# Side-chain swaps in an antibody Fv against a GIY-YIG domain protein

The target was a GIY-YIG domain-containing protein from Eubacteriales, and the binder was an antibody Fv.

Target sequence: MDRARKKELLQQFKEMKPEMGVYMFKSINTNTVYLGCDKNIKATINGDRFKLNSKNHRCKKLQKDWNENKEENFEIKMVEVLPYDKDESKVDYSEDLKILLEICKDRFIEENVEEI

Starting design: VH: EVQLVESGGGLVQPGGSLRLSCAASGFNILGHALNWVRQAPGKGLEWVGEIKQDYNDETTHYAESVKGRFTISRDDSKNSLYLQMNSLKTEDTAVYYCARGPNWFLGLRLQPGKRNPWGQGTTVTVSS VL: DIVMTQTPLSLSVTPGQPASISCKSSQSLLDDRGDNLLNWVLQKPGQSPQRLIYEGSNRGSGVPDRFSGSGSGTDFTLKISRVEAEDVGVYYCMQDYDLLTFGQGTKLEIK

Here is the predicted structure of the unmutated complex.
Amino acid sequence: MDRARKKELLQQFKEMKPEMGVYMFKSINTNTVYLGCDKNIKATINGDRFKLNSKNHRCKKLQKDWNENKEENFEIKMVEVLPYDKDESKVDYSEDLKILLEICKDRFIEENVEEI
Amino acid sequence: EVQLVESGGGLVQPGGSLRLSCAASGFNILGHALNWVRQAPGKGLEWVGEIKQDYNDETTHYAESVKGRFTISRDDSKNSLYLQMNSLKTEDTAVYYCARGPNWFLGLRLQPGKRNPWGQGTTVTVSS
Amino acid sequence: DIVMTQTPLSLSVTPGQPASISCKSSQSLLDDRGDNLLNWVLQKPGQSPQRLIYEGSNRGSGVPDRFSGSGSGTDFTLKISRVEAEDVGVYYCMQDYDLLTFGQGTKLEIK
């Protein structure tokens, strides 16, 4: 792919601006939380639901809980949404998302919710 | 458990100085806005000042009644907040509380925790 | 400074009856994300303050469900559905939109 085409695709991605940040799957029955971060929370949540329903999720504890207690026993949502920088040249948020994820983990630890 | 414990209160004469401490446990003060709030005898709650750290930046703000006389600082290695009070006046007599504010990251105010953010209080009496 | 105005300043309530406290701010407390940065704080006799409600309507940890907060923007209400003897104390609204400011307090007593 040439340089001009790469720049065009990057501009289209920036104009989409999917919500990025930290998401959770929190089990009511076990008082546990599975936390993740991603540049597109909604797509990642949908992907995780698909894997869980197909018994193919990478987190074995989450998969077991999903199989036993079903989706309705989970609170699934965005925990924190990280806004895009005003400087549109910034496109890599991976370190910011990792830091935000750790902050969110600490919040659940404080509330005596076990992270899986 | 989240706890804030104030100490360093006492009796002091007008014009004197006193240093209050607030020891935090059960959470890391880094990234939190932290406040001093006071309550004069028989009166309501009055904000004194704030120290806010957004992981890289630190700012302080003070009520007009204490500006120039009081200084807020923090010591992350001791997980503690301090209030240095100089040129004390009789009107500074109060119970002083520290209170945890929201966590901040890159200018974003994060959702607050559910735990009570108030400390126990320490009494300062400014009297001749 | 954001001015917080509470009404009434005093309540005398028969146990088991409801109570309602109003708080008005001099400017909107609604932030960019749609959260109302308004808190309700109770100070029981001889105790330190404790937060009852944060962000307009969320109960703090261990706060009984007979306490509820409502309102948006500049007008907020704290309701106690059935007042109990342990609810005695002074209730403050507090904004944390821009620093902190408090209402004057509402003293609740049992009749």

Residues are numbered sequentially along each chain, not by an antibody scheme. All structures and binding outcomes here were computed, and none was measured.

The site on the target combined helical residues (D96, I99, L100, I103, R107, E110 and E111), a strand (V79 to V81) and loop residues (L82, P83 and N112). In the starting design, heavy-chain CDR-H3 supplied most of the contacts, laying F105 and L110 against hydrophobic helix residues. Heavy-chain R100 formed a salt bridge with target E110, and light-chain R33 formed another with target E80.

## Trial 1: heavy-chain L110I

If the binder took on L110I, its engagement with the target was predicted to be greatly impaired. In CDR-H3, the leucine had rested against target E80, L100 and I103, whereas the variant could not be placed reliably. Isoleucine is the same size but branches closer to the backbone, so shape probably mattered here.

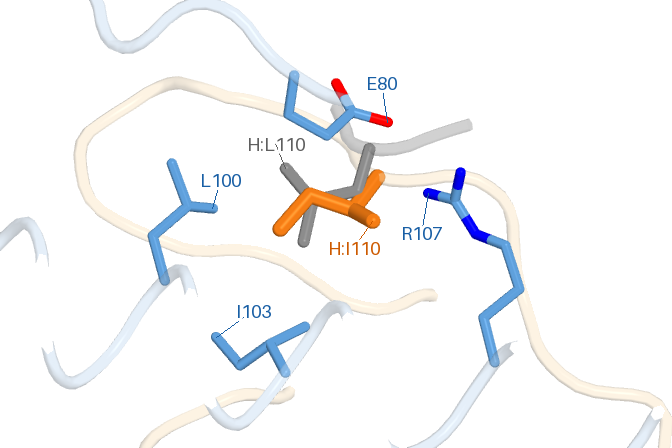
Heavy-chain L110I beside target E80, L100, I103 and R107, with the old side chain gray, the new one orange and target residues blue. Here and below, any dashes link polar atoms that lie close in one sampled model; the description keeps to bonds found in a majority of the models.

## Trial 2: heavy-chain F105W+Q111Y+R115K

The computed effect of F105W+Q111Y+R115K on binding was strongly unfavorable. Among these CDR-H3 residues, F105 had covered target D96, I99, L100 and I103, while the Q111 and R115 side chains had hydrogen-bonded to the target backbone at V79 and E110, respectively. No dependable pose emerged. The larger rings may have crowded the interface, but no single swap could be blamed.

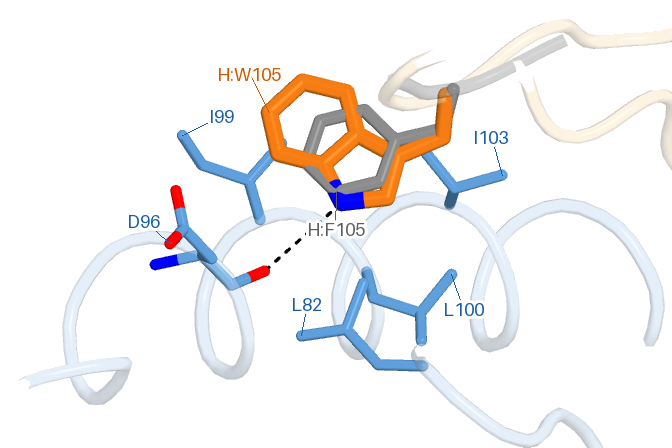
Heavy-chain F105W with target L82, D96, I99, L100 and I103.

## Trial 3: heavy-chain K114R+R115Y

With K114R+R115Y, the predicted affinity fell. Heavy-chain K114 had lain against target E111 and hydrogen-bonded to it through its own backbone, but arginine only grazed that residue. The tyrosine lost the hold that R115 had on target E110. Keeping a positive charge at heavy-chain 114 was thus not enough to preserve the contacts at this end of CDR-H3.

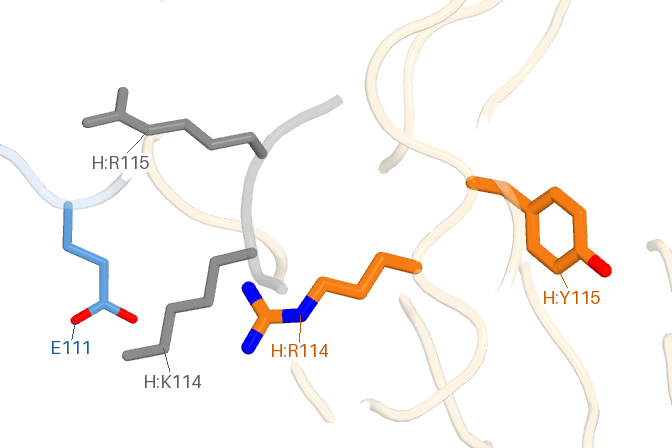
Heavy-chain K114R+R115Y near target E111, with the old binder laid onto the new pose.

## Trial 4: heavy-chain R100V+L108Y

Relative to the best design so far, R100V+L108Y in CDR-H3 weakened the modelled association. Valine, short and uncharged, gave up the salt bridge to target E110, while tyrosine touched target P83 as leucine had. Heavy-chain F27 and N103 gained contacts with target E110 and I103, respectively. The lost charge pair seemed the likelier cause, although neither swap was tried alone.

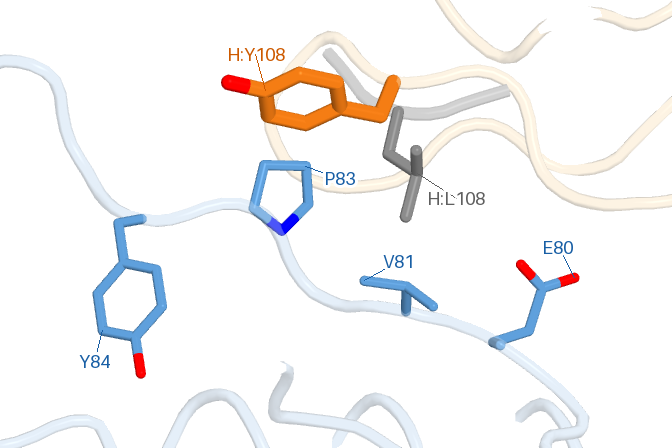
Heavy-chain L108Y with target E80, V81, P83 and Y84.

## Trial 5: heavy-chain R115Y

A binder carrying R115Y alone was expected to engage the target less well. Arginine had leaned on target E110 and hydrogen-bonded to its backbone, while tyrosine found no lasting contact. Heavy-chain K114 also stopped packing against target E111, and heavy-chain Q111 lost its backbone bond to target E80 while gaining contact with target R107. One swap appeared to unsettle a whole stretch of the loop.

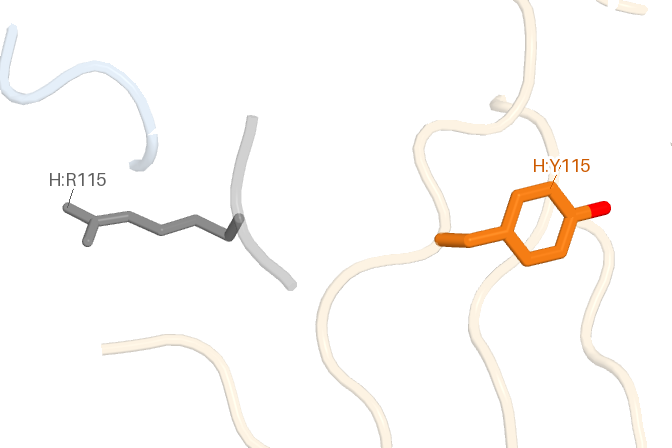
Heavy-chain R115Y, with the old binder laid onto the new pose and no target residue close enough to draw.

## Trial 6: heavy-chain L110V

For L110V, the predicted effect on binding was highly unfavorable. No trustworthy pose showed what became of the leucine's contacts with target E80, L100 and I103. Valine and isoleucine both branch at the beta carbon, and their shared result suggested that this spot needed the reach of leucine, which forks farther out.

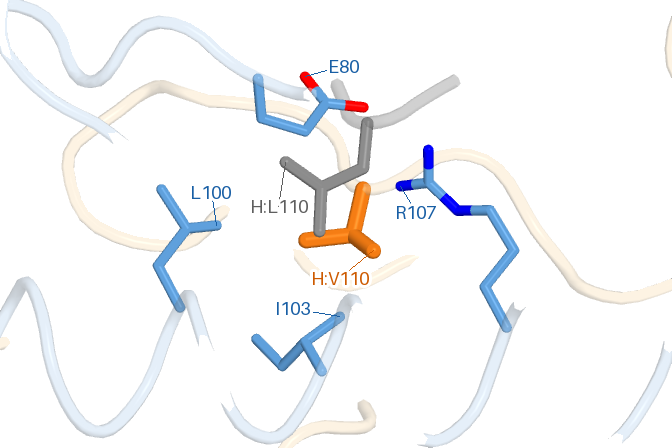
Heavy-chain L110V with target E80, L100, I103 and R107.

## Trial 7: light-chain R33H

With R33H, the computed affinity fell sharply. This CDR-L1 arginine had paired with target E80, and the variant's placement was uncertain. Histidine is shorter and mostly uncharged at neutral pH, so it was plausibly a poor match for this acidic part of the site.

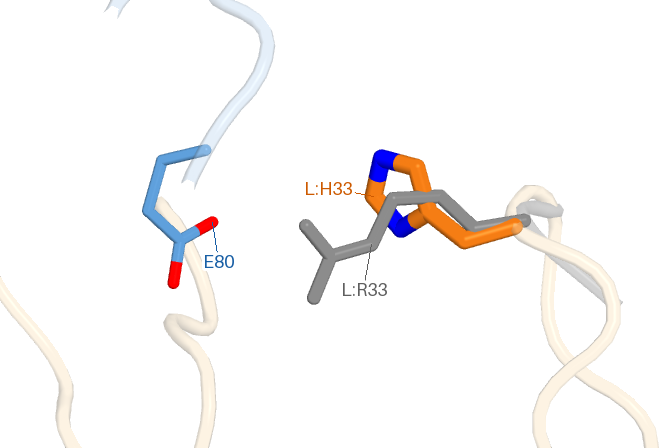
Light-chain R33H near target E80, with the variant laid onto the earlier design's pose.

## Trial 8: heavy-chain F105V

Compared with the best design so far, F105V greatly weakened the predicted association. The phenyl ring had spread across target D96, I99, L100 and I103, and the valine variant had no reliable pose. Valine is hydrophobic too, but it was probably too short to cover that patch.

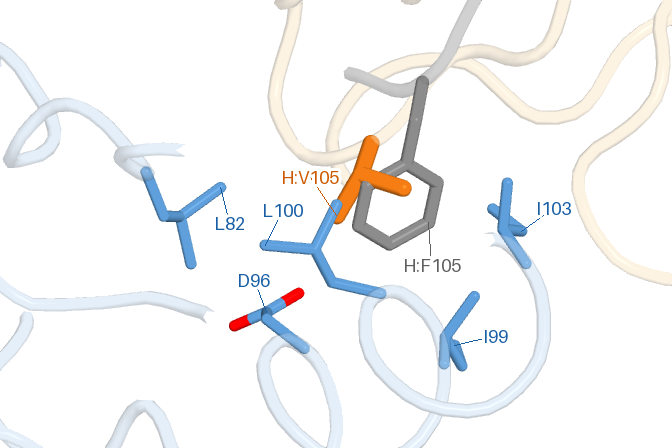
Heavy-chain F105V with target L82, D96, I99, L100 and I103.

## Trial 9: heavy-chain F105L+L108R and light-chain R33K

If the binder took on heavy-chain F105L+L108R and light-chain R33K, its engagement was predicted to be roughly preserved, and the starting design stayed in place. Leucine kept the contacts with target I99 and L100, dropped D96 and I103, and reached L82. The new arginine still lay against target P83, but the light-chain lysine did not keep the salt bridge to target E80.

Meanwhile, heavy-chain Y55, N103 and L106 picked up target I99, I103 and L82, respectively. This redistributed packing may have offset the losses, so the trial did not show that any of these swaps would be harmless alone.

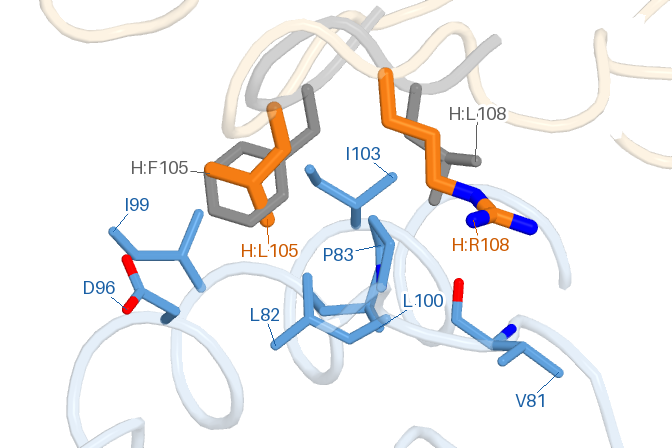
Heavy-chain F105L+L108R with target V81, L82, P83, D96, I99, L100 and I103.

## Trial 10: heavy-chain F27N+R100N and light-chain R33N

The modelled effect of heavy-chain F27N+R100N with light-chain R33N was unfavorable. F27, in CDR-H1, had only brushed target E110, whereas the arginines had formed the salt bridges to target E110 and E80. Neutral asparagine cannot replace such a charge pair, a plausible explanation that remained tentative because the variant could not be positioned with confidence.

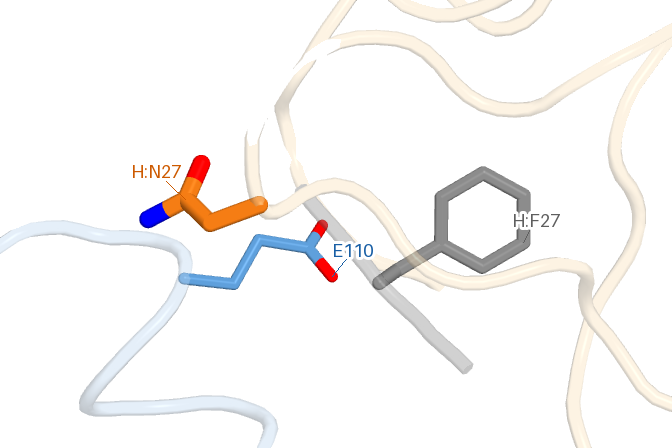
Heavy-chain F27N near target E110, with the variant laid onto the earlier design's pose.

## Trial 11: heavy-chain F105M

With F105M, the predicted affinity dropped steeply. The ring's seat on target D96, I99, L100 and I103 gave way to an uncertain pose. Methionine is long and nonpolar, but also slender and flexible. The patch may have preferred a broader tip, such as that of phenylalanine or, alongside other swaps, leucine.

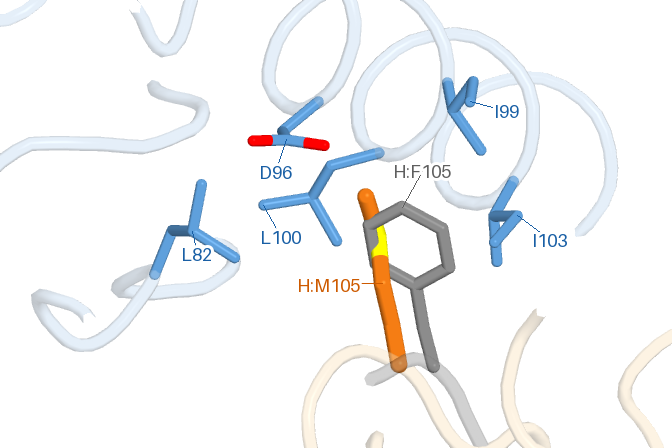
Heavy-chain F105M with target L82, D96, I99, L100 and I103.

## Trial 12: heavy-chain F27H+Q111F+R115Y

Against the best design so far, F27H+Q111F+R115Y weakened the computed association. Histidine skimmed target E110, much as F27 had. Heavy-chain F111 kept the backbone bond to target E80 and lay against target E80, C104 and R107, but lost the hydrogen bonds to V79 and R107. Tyrosine touched target E110 and E111 without the arginine's hydrogen bond. Added aromatic contact apparently did not repay the polar interactions given up.

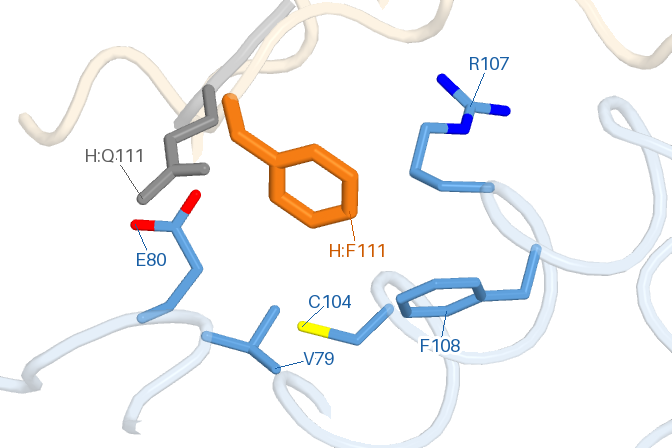
Heavy-chain Q111F with target V79, E80, C104, R107 and F108.

## Trial 13: heavy-chain G26Y

Once the binder took on G26Y, its predicted engagement was enhanced, and this variant became the best design so far. Neither glycine nor tyrosine at this CDR-H1 position touched the target consistently, so the contacts did not explain the gain.

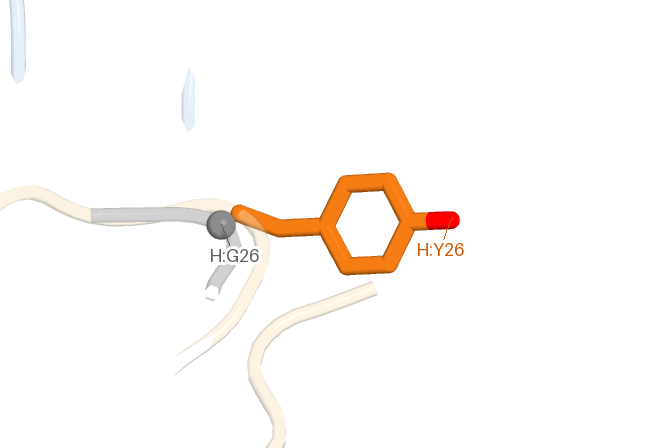
Heavy-chain G26Y, with no target residue close enough to draw.

## Trial 14: heavy-chain Q111N+G113S

The computed effect of Q111N+G113S on binding was favorable, and both swaps were carried forward with G26Y. In the G26Y design, heavy-chain Q111 had held only its backbone bond to target E80. Asparagine kept that bond, nestled against E80, and added hydrogen bonds to target R107 and the V79 backbone.

Nearby in CDR-H3, G113 had hardly reached target E110 and E111. Serine hydrogen-bonded to both and rested against target R107. A small hydroxyl suits neighboring carboxylates, although the credit could not be divided between the swaps.

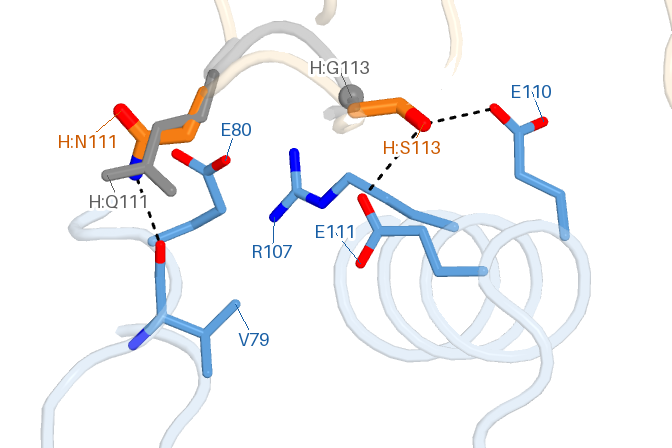
Heavy-chain Q111N+G113S with target V79, E80, R107, E110 and E111.

## Trial 15: heavy-chain L30S+Y55G+N111Q

With L30S+Y55G+N111Q, the predicted affinity rose, and all three swaps were kept. Heavy-chain position 30, in CDR-H1, had no stable target contact before or after, and Y55G in CDR-H2 removed a contact with target I103. The restored glutamine kept the interactions with target E80 and R107 but lacked the bond to V79, while heavy-chain R115 regained contact with target E110.

These changes did not readily explain the improvement. They did show that a design could advance without heavy-chain Y55 or N111.

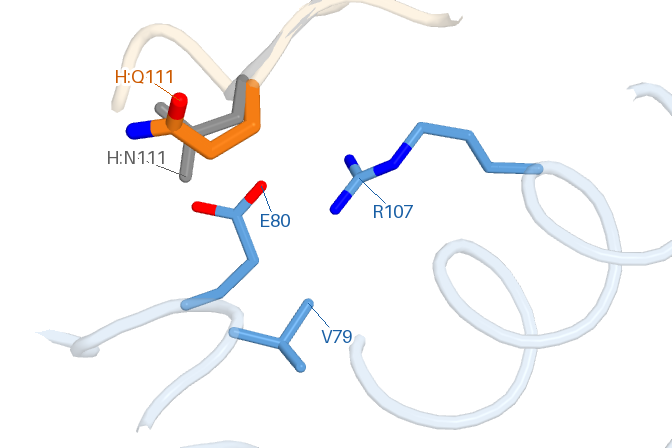
Heavy-chain N111Q with target V79, E80 and R107.

## Trial 16: heavy-chain P112A+R115Y

Relative to the best design so far, P112A+R115Y greatly weakened the modelled association and was not kept. Proline had lightly touched target R107 and E111, and alanine made no steady contact. Tyrosine lay against target E110, as arginine had, and also E111. Heavy-chain Y26 and N28 gained hydrogen bonds to target E110 and D106, respectively.

However, heavy-chain Q111 lost its packing against target E80 and its backbone bond to target R107, and heavy-chain S113 no longer rested on R107. Proline may have braced CDR-H3, though R115Y had already been unfavorable alone.

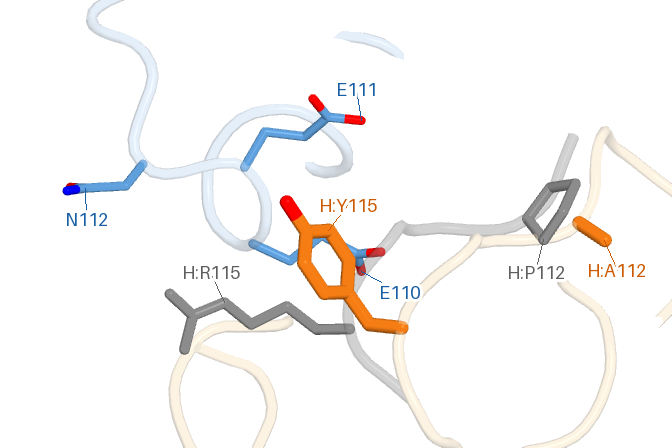
Heavy-chain P112A+R115Y with target E110, E111 and N112.

## The final design

The best design overall came from trial 15. It carried heavy-chain G26Y+L30S+Y55G+G113S, had a confidently modelled interface, and was predicted to bind far better than the start.

Final design: VH: EVQLVESGGGLVQPGGSLRLSCAASYFNISGHALNWVRQAPGKGLEWVGEIKQDGNDETTHYAESVKGRFTISRDDSKNSLYLQMNSLKTEDTAVYYCARGPNWFLGLRLQPSKRNPWGQGTTVTVSS VL: DIVMTQTPLSLSVTPGQPASISCKSSQSLLDDRGDNLLNWVLQKPGQSPQRLIYEGSNRGSGVPDRFSGSGSGTDFTLKISRVEAEDVGVYYCMQDYDLLTFGQGTKLEIK

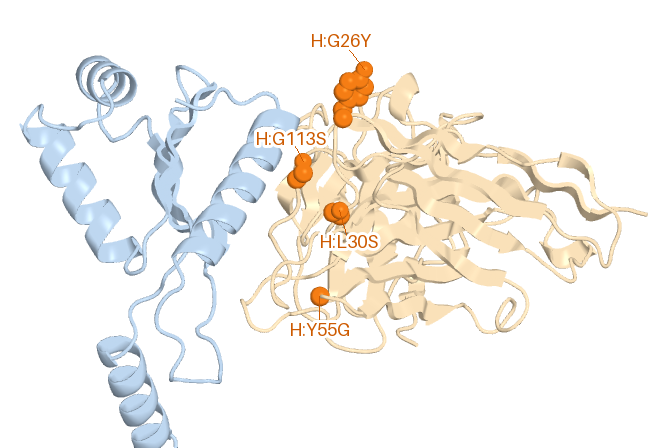
The whole final complex, with the target pale blue, the binder pale orange and side chains that differ from the start as orange spheres.

## What this target wants from a binder

The predictions favored a well-shaped hydrophobic center in CDR-H3, with phenylalanine at heavy-chain 105 and leucine at 110 over target L100 and I103. Heavy-chain L106 and L108 extended the packing to target D96 and P83. Around this center, they favored arginines at heavy-chain 100 and 115 facing target E110, lysine at heavy-chain 114 beside target E111, and arginine at light-chain 33 facing target E80.

The highest-ranked designs also had glutamine or asparagine at heavy-chain 111, proline at 112 and a hydrogen-bonding serine at 113. Heavy-chain Y26 helped for no evident reason, while S30 and G55 were supported only as part of a combination.

The predictions argued against beta-branched residues at heavy-chain 110, valine or methionine at heavy-chain 105, tyrosine at heavy-chain 115 and histidine at light-chain 33. Combinations that put an aromatic ring at heavy-chain 111 or removed the charge at heavy-chain 100 also fared poorly.